# Side-chain preferences of an antibody Fv against a YHS domain protein

The target is a YHS domain protein from Bacteroidota: MRKLIFKLMLLYASFLQAQTNQKNGVAIEGHDPVAYFTMNKAVRGSKQLQAKFEDATYYFATIDNKRLFEENPRKYIPQYGGYCAYGMSNGYKAPIEPEAFTIVDGKLYLNYNLEVRKEWQKERDERIKRADANWNKMHKK

The starting Fv, numbered sequentially along each chain, is: VH: QVQLVQSGAEVKKPGASVKVSCKAFGYTFTDYWMHWVRQAPGQGLEWVGWIGPEEGSTRYAQKFQGRVTMTRDTSISTAYMELSRLRSDDTAVYYCARPLYTNGLVLDSWGQGTMVTVSS VL: DIQMTQSPSSVSASVGDRVTIACQASQYISNLLNWYQQRPGKAPQLLIYKASKLHSGVPSRFSGSGSGTDFTLTINSLQPEDFATYYCQQGFMLTLTFGGGTKLEIK

Structure prediction before any mutation:
């Protein structure tokens, strides 16, 4: 009985494992997710201006950006948990550089670096389609 | 400072599996990817794959896809590479290597190597 | 897969010589090319990364150049400890490929 409950708790904990690419609990290496949309650039946020959403903490450059995020976090969070979009199109999780970003149809996509972003752009629509499928498969039970 | 200590040499028969370990010292194990590279006797270096800290954060060279599994035990700072359905041409020294940058593709620190011999 | 072609496969040289080793990628890899030295019976050691950056502790007689597809490792004024095998390695698009190696032997 106790061993079975402990095994079920371990499975449950594994099922709740973090989906967001983060370092020390902070997403996007501390860059402001709203600024990508409002300023079209990677902007480092402040630890003093933060909000939690799901399994990660996000930093903001301004209190206005923090407020915008809190009103609708899903509008601003990066696709694929903030993992590399190119990597996800190939079925694996990889880290990102905050400057290697693209906004497509109101959605934020991040890449490993600028060179990977250039290659991702060449077949972008197909890579998004594949990455969407791969991401859903990784996070379905 | 950084040190990677691998498990000892192994002799296997064709069709078996081998699991090589790589224990890390001198850095925060969970901050860095681990790469695996092999070298057949008298031959060049061949990349096997890398593993990051998250589930699904693995990439294998095409040649090994379906036969290799890379895992980690963070409680003991140890990475593993398991190669199944062994063949005689899998005879090689297997190295683990830590990247220069946390999630990079530049291999800085290398283990001492593990000789795996596959013979009937 | 990105193939890496090294030339020559071996070279004989004397202490004090200048040696050049070439590495060619089958496609564009920017400057994401690294060089390693391997002495017999030892693990490889990083020499140069990002085509031209010397790793900590590597003597200045080693240099690297190139971008795109064509890369060169140069060793000026060979020393006895430089007789080893040299490998290039690409790190483009989250995969790694090594060249076939260049064995540098004492003439």
């Amino acid at each position: 009985m106790r061993k079975l409950i402990f095994k079920l708790m371990l499975l449950y904990a594994s099922f709740l494992q973090a989906q967001t690419n983060q370092k020390n609990g902070v997403a996007i290496e501390g860059h402001d997710p709203v600024a990508y949309f409002t300023m079209n650039k990677a902007v480092r946020g402040s630890k003093q201006l933060q909000a939690k959403f799901e399994d990660a903490t996000y930093y903001f450059a301004t209190i206005d950006n923090k407020r915008l995020f809190e009103e609708n976090p899903r509008k601003y969070i990066p696709q694929y948990g903030g993992y590399c979009a190119y990597g996800m199109s190939n079925g694996y999780k990889a880290p990102i550089e905050p400057e290697a970003f693209t906004i497509v149809d109101g959605k934020l996509y991040l890449n490993y670096n600028l060179e990977v972003r250039k290659e991702w752009q060449k077949e972008r629509d197909e890579r998004i389609k594949r990455a969407d499928a791969n991401w859903n498969k990784m996070h379905k039970k | 400072q950084v040190q990677l200590v691998q498990s000892g040499a192994e002799v296997k028969k064709p069709g078996a599996s081998v699991k090589v370990s790589c224990k890390a010292f001198g850095y925060t194990f969970t901050d860095y990817w681990m790469h695996w590279v092999r070298q057949a006797p008298g031959q060049g270096l061949e990349w096997v794959g890398w593993i990051g800290p998250e589930e699904g954060s693995t990439r294998y060279a095409q040649k090994f896809q379906g036969r290799v599994t890379m895992t980690r035990d963070t409680s003991i700072s140890t990475a593993y590479m398991e190669l199944s359905r062994l063949r005689s041409d899998d005879t090689a020294v297997y190295y683990c290597a830590r990247p220069l940058y946390t999630n990079g593709l530049v291999l800085d620190s290398w283990g001492q190597g593990t000789m795996v011999t596959v013979s009937s | 897969d990105i193939q890496m072609t090294q030339s020559p496969s071996s070279v004989s040289a004397s202490v004090g010589d200048r040696v050049t080793i070439a590495c060619q990628a089958s496609q564009y890899i920017s400057n994401l090319l690294n060089w390693y030295q391997q002495r017999p019976g030892k693990a490889p050691q990083l020499l140069i990364y990002k085509a031209s950056k010397l790793h900590s502790g590597v003597p200045s007689r080693f240099s690297g150049s190139g971008s795109g597809t064509d890369f060169t490792l140069t060793i000026n004024s060979l020393q006895p400890e430089d007789f080893a095998t040299y490998y290039c390695q690409q790190g483009f698009m989250l995969t790694l490929t090594f060249g076939g190696g260049t064995k540098l032997e004492i003439k």

All structures and binding effects here are computed predictions, and experiments might show otherwise.

## Contacts around target Lys93 and Tyr112

The first variant combines heavy-chain L105A with light-chain Y28F. Leu105 rests against target Tyr112, while Tyr28 only grazes target Glu115. On a first computed look, the pair seems to hurt binding severely. No reliable pose emerges, and although shortening the leucine may remove useful packing, the two effects cannot be separated.

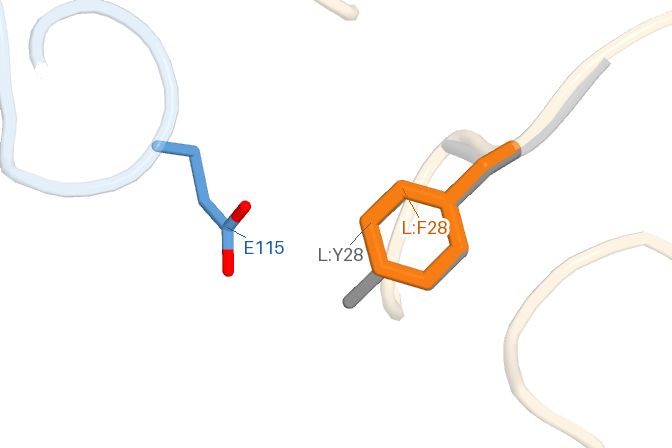
Light-chain Y28F is overlaid on the parent's pose near target Glu115, with the old side chain gray, the new one orange and target residues blue. In every panel, a dashed line is a polar contact in that particular model; only those that persist from model to model count as bonds in the text.

Light-chain L94F enlarges a CDR-L3 leucine that lies against target Tyr92, Ala94 and Tyr112. Benchmarked against the parent, the variant ranks far lower for predicted binding. Its placement is uncertain, but the ring may be hard to accommodate in this parent's interface.

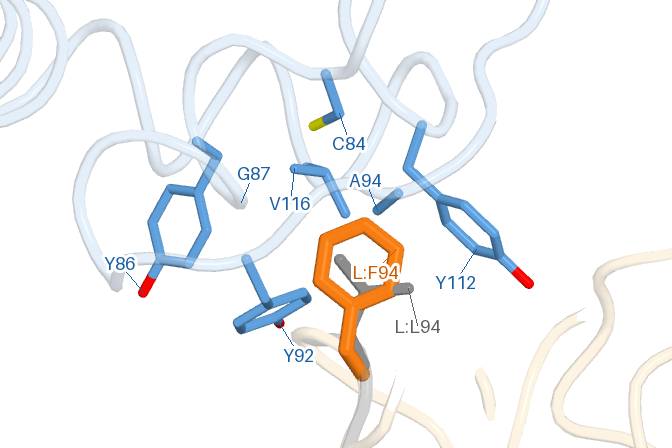
Light-chain L94F is shown among target Cys84, Tyr86, Tyr92, Ala94, Tyr112 and Val116.

Light-chain L94I alters the same leucine, alongside heavy-chain S57G, which removes a serine hydrogen-bonded to the backbone of target Lys93. In silico, affinity declines steeply relative to the parent. Without a dependable structure, both the missing hydroxyl and isoleucine's different branching remain possible causes.

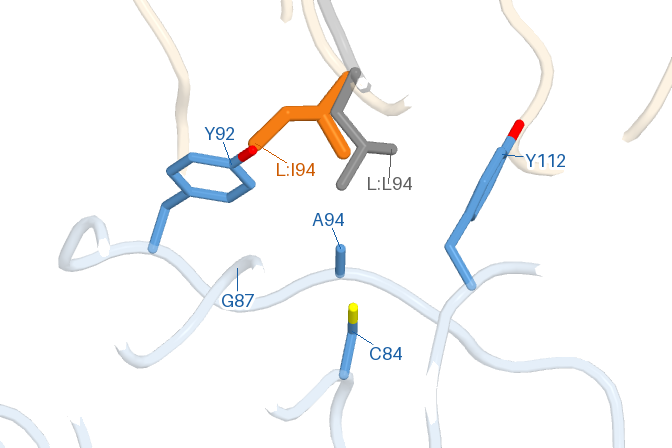
Light-chain L94I is overlaid on the parent's pose beside target Tyr92, Ala94 and Tyr112.

Heavy-chain N103L replaces a CDR-H3 asparagine that touches target Pro95 and hydrogen-bonds through its backbone to target Tyr112. The sequence containing it is predicted to bind far more loosely, with no settled pose. Leucine could make the same backbone bond, so the asparagine side chain may instead help shape the loop.

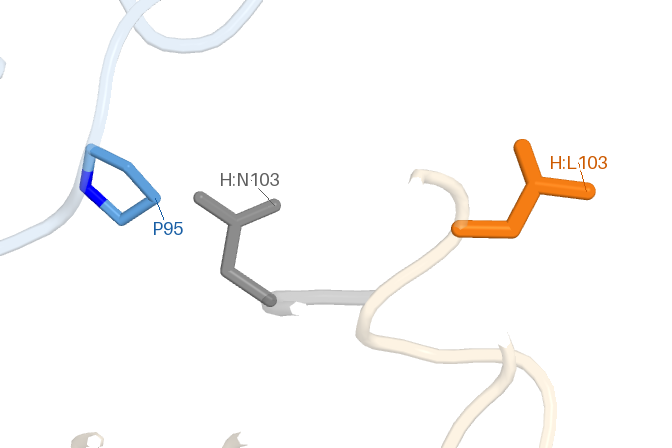
Heavy-chain N103L is superimposed on the parent's pose next to target Pro95.

Heavy-chain S57D changes only the serine that bonds to the target's Lys93 backbone. The variant's predicted affinity decreases sharply. Its contacts cannot be assigned, though a larger, charged group plausibly fits poorly where a small hydroxyl meets the backbone. The starting design remains the parent.

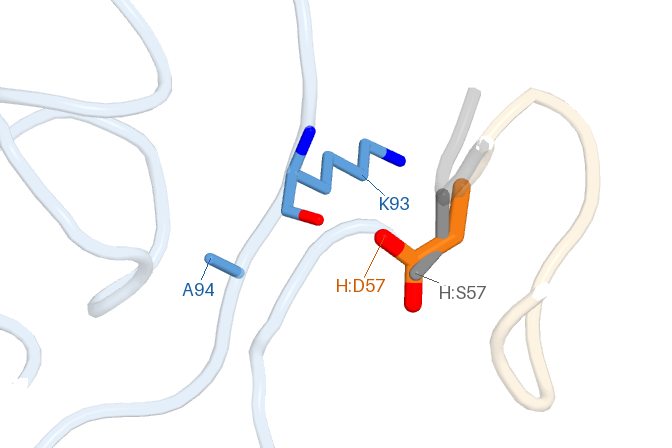
Heavy-chain S57D is overlaid on the parent's pose by target Lys93 and Ala94.

## CDR-H3 and the target helix at Val116

Heavy-chain T102R is paired with light-chain M93L. Thr102 has no persistent target contact, whereas Met93 meets target Tyr86, Val116 and Glu119. At first reading of the prediction, the pair seems to help binding greatly, and both mutations are carried forward. Leu93 keeps the contacts with Val116 and Glu119, while Arg102 sits near the like charge of target Lys23. These contacts do not explain the gain, and neither mutation can be credited alone.

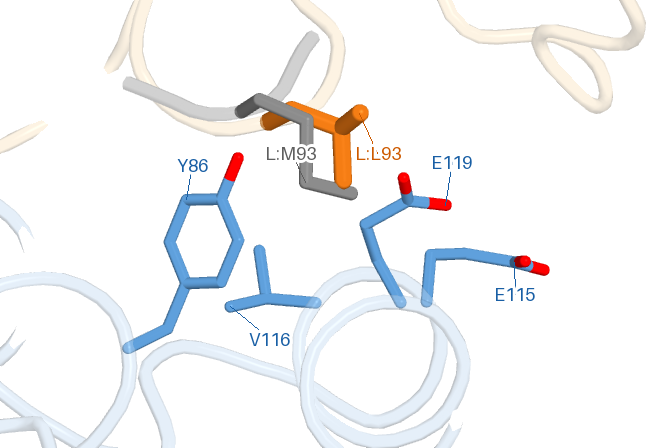
Light-chain M93L is shown with target Tyr86, Glu115, Val116 and Glu119.

Heavy-chain G104V adds a side chain where glycine only brushes target Tyr112. Set against the parent, the variant ranks far higher for predicted binding and replaces it. Val104 packs against target Pro95 and Tyr112 and makes a backbone hydrogen bond to the latter, taking over the contacts of heavy-chain Asn103. The pose shifts, bringing heavy-chain Trp33, Glu54 and Tyr101 against target Ala94, Lys93 and Lys23, respectively. Valine probably supplies nonpolar surface for the proline and tyrosine rings while restricting a flexible loop.

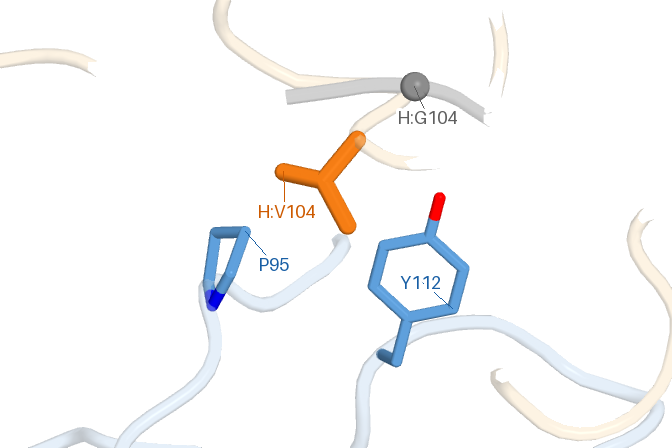
Heavy-chain G104V is shown beside target Pro95 and Tyr112.

## The polar rim and neighboring packing sites

The next variant carries heavy-chain R59Y and Y101L. Arg59 lies against target Tyr92 and hydrogen-bonds to the backbone of target Asn90, and Tyr101 contacts target Lys23. In silico, affinity declines relative to the parent. Tyr59 and Leu101 keep the respective packing partners, but the hydrogen bond is absent. That loss may contribute, as may the smaller surface of leucine.

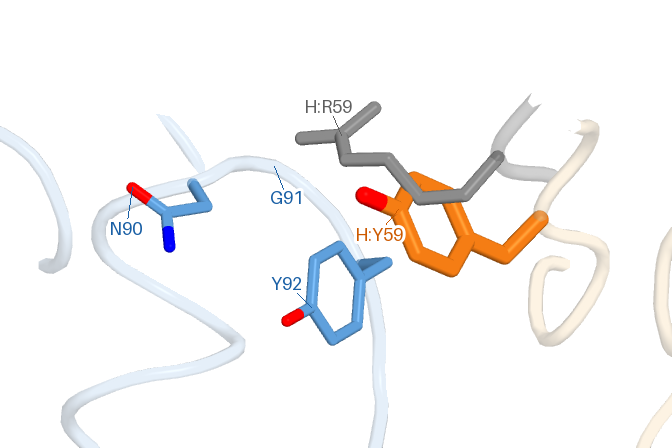
Heavy-chain R59Y is shown with target Asn90, Gly91 and Tyr92.

Heavy-chain R102T is combined with light-chain L94I. In the current parent, Arg102 forms a salt bridge with target Glu29, and Leu94 still contacts target Tyr92, Ala94 and Tyr112. This sequence is expected to bind much more loosely and has no trustworthy pose. Threonine cannot keep the charge pair, but isoleucine, present in an earlier unfavorable variant, may also contribute.

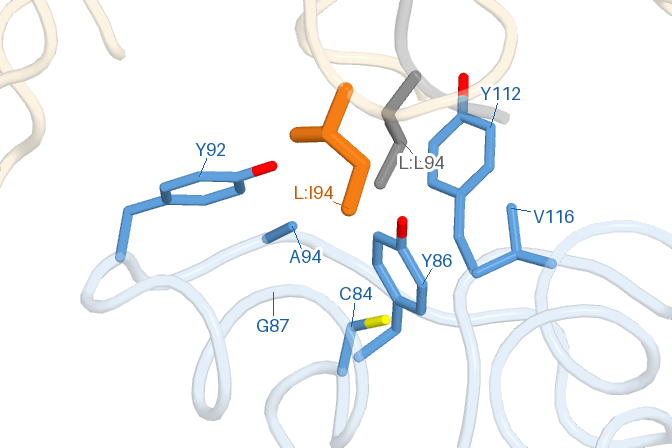
Light-chain L94I is shown among target Cys84, Tyr86, Tyr92, Ala94, Tyr112 and Val116.

Heavy-chain E55D and light-chain L93I are both conservative mutations. Glu55 makes glancing contact with target Gln17, while Leu93 rests on target Val116 and Glu119. The variant's modelled affinity drops steeply, and its geometry is unresolved. Branching nearer the backbone may spoil the fit against the helix, although the shorter acid could also be responsible.

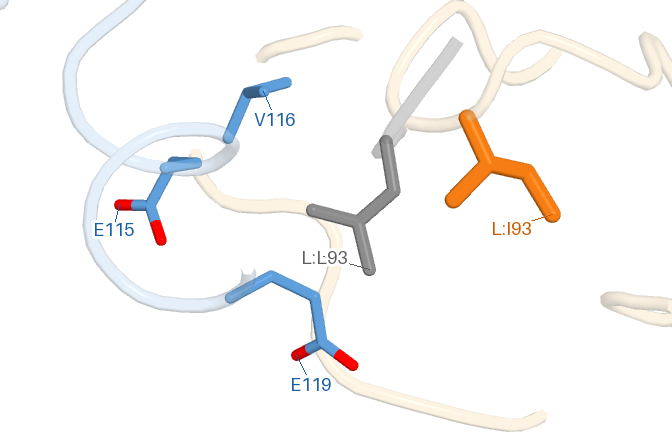
Light-chain L93I is overlaid on the parent's pose near target Glu115, Val116 and Glu119.

Heavy-chain L105G removes a side chain that now only skims target Tyr112. A first computed look suggests that it hurts binding badly. No convincing pose results, and so slight a contact hardly explains the loss. Together with the L105A variant, this suggests that leucine supports the conformation of CDR-H3.

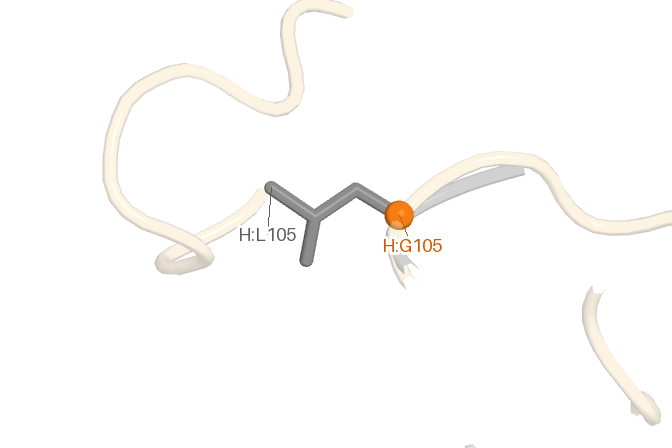
Heavy-chain L105G is shown with no target residue close enough to draw.

## Aromatic packing along target Tyr92 to Pro95

Heavy-chain W50F shrinks a ring that lies on target Tyr92, and light-chain L93F enlarges the leucine facing target Val116 and Glu119. Compared with the parent, the variant ranks far lower for predicted binding. It cannot be placed reliably, so reduced cover of the tyrosine and crowding at the helix are only possibilities.

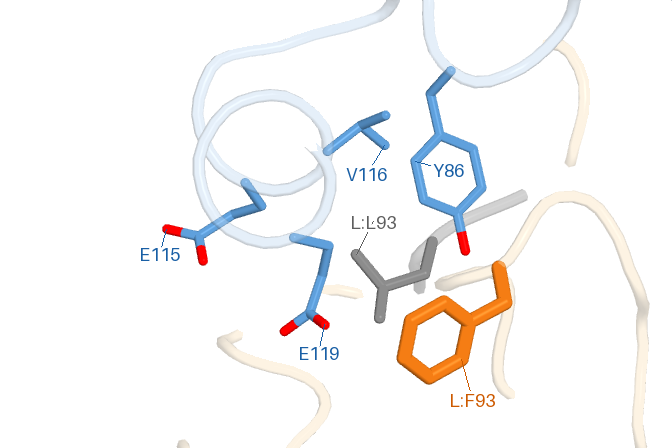
Light-chain L93F is shown with target Tyr86, Glu115, Val116 and Glu119.

Heavy-chain W33R and light-chain L93N put polar groups in place of the tryptophan on target Ala94 and Pro95 and the leucine on target Val116 and Glu119. In silico, affinity falls far below the parent's. No clear pose is obtained, but both sites offer nonpolar surface that probably compensates poorly for stripping water from a charge or an amide.

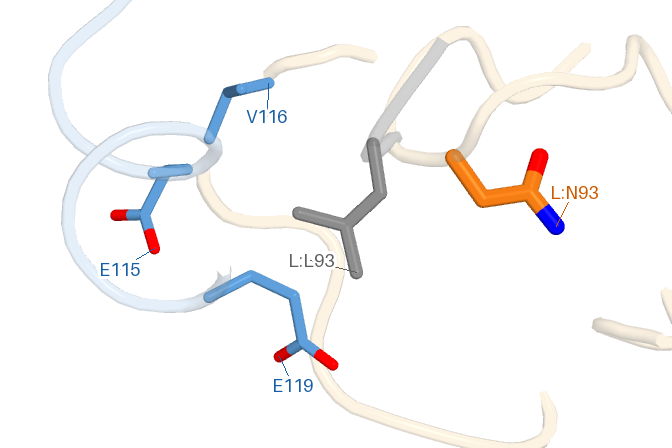
Light-chain L93N is superimposed on the parent's pose beside target Glu115, Val116 and Glu119.

Heavy-chain W33F and R102S alter that same tryptophan and the arginine paired with target Glu29. The sequence containing them is predicted to bind far less tightly. Phe33 retains target Pro95 but loses Ala94, and Ser102 gives up the salt bridge, merely grazing target Tyr112. Heavy-chain Glu54 and Ser57 also lose their contacts with target Lys93. Reduced packing and the missing charge pair may both matter.

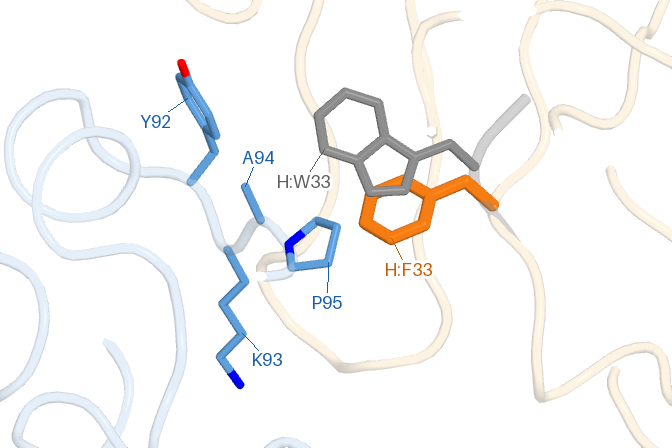
Heavy-chain W33F is shown along target Tyr92, Lys93, Ala94 and Pro95.

Heavy-chain G52I accompanies light-chain L94F. Gly52 has no consistent target contact, and Leu94 touches target Tyr92, Ala94 and Tyr112. The variant's predicted affinity increases, and both mutations are kept. Ile52 packs against target Tyr92, while Phe94 retains the leucine's partners and adds target Cys84, Tyr86 and Val116.

Nearby, heavy-chain Trp33 gains contact with target Tyr92 as heavy-chain Arg59 loses it. Heavy-chain Glu55 takes over from its neighbors Glu54 and Ser57 in packing against target Lys93 and bonding to its backbone. Since L94F alone is strongly disfavored in the starting design, the ring's fit probably depends on Ile52, on the mutations already carried forward, or on both.

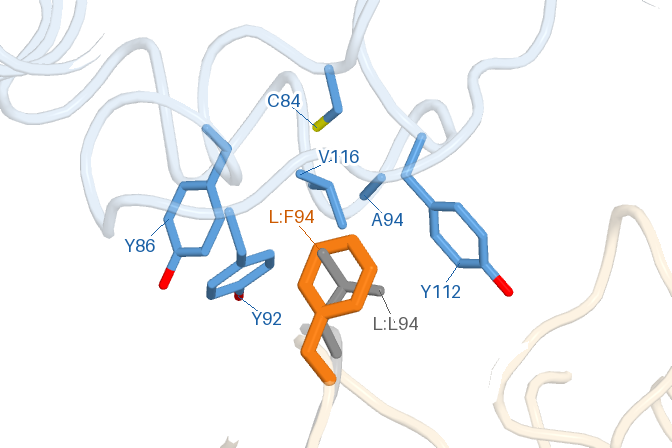
Light-chain L94F is shown with target Cys84, Tyr86, Tyr92, Ala94, Tyr112 and Val116.

## The interface as a whole

The best design carries heavy-chain G52I, T102R and G104V with light-chain M93L and L94F. It ranks far above the start for predicted binding, and its interface is modelled with confidence.

Its sequence is: VH: QVQLVQSGAEVKKPGASVKVSCKAFGYTFTDYWMHWVRQAPGQGLEWVGWIIPEEGSTRYAQKFQGRVTMTRDTSISTAYMELSRLRSDDTAVYYCARPLYRNVLVLDSWGQGTMVTVSS VL: DIQMTQSPSSVSASVGDRVTIACQASQYISNLLNWYQQRPGKAPQLLIYKASKLHSGVPSRFSGSGSGTDFTLTINSLQPEDFATYYCQQGFLFTLTFGGGTKLEIK

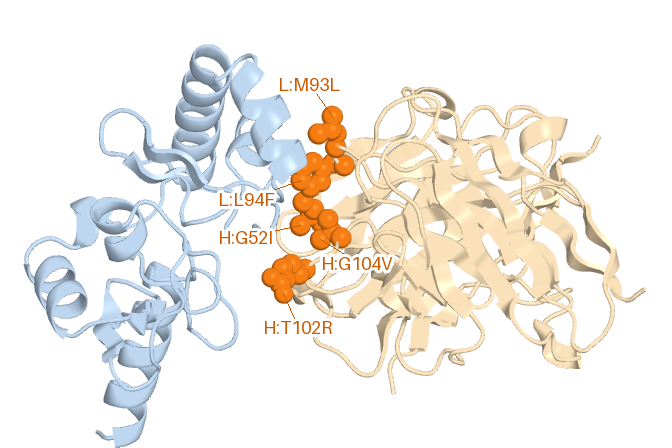
The whole complex is shown with the target pale blue, the binder pale orange and side chains that differ from the start as orange spheres.

The predictions favor nonpolar cover over target Tyr92, Ala94, Pro95 and Tyr112. Heavy-chain Trp33, Trp50, Ile52 and Val104 provide it, and the valine is the only substitution whose benefit is isolated. Light-chain Phe94 extends this patch when its surroundings allow, while light-chain position 93 appears best served by leucine against target Val116 and Glu119.

Around this core, the favored design pairs heavy-chain Arg102 with target Glu29 and light-chain Lys50 with target Glu97, though the latter pair is never varied. It also keeps a hydrogen bond from CDR-H2 to the target's Lys93 backbone.

The predictions argue against truncating heavy-chain Leu105 and, at least in the starting design, against heavy-chain S57D and N103L. Less conclusively, because the mutations come in pairs, they disfavor replacing either tryptophan, shortening heavy-chain Arg102, placing isoleucine at light-chain 93 or 94, and placing phenylalanine or asparagine at light-chain 93.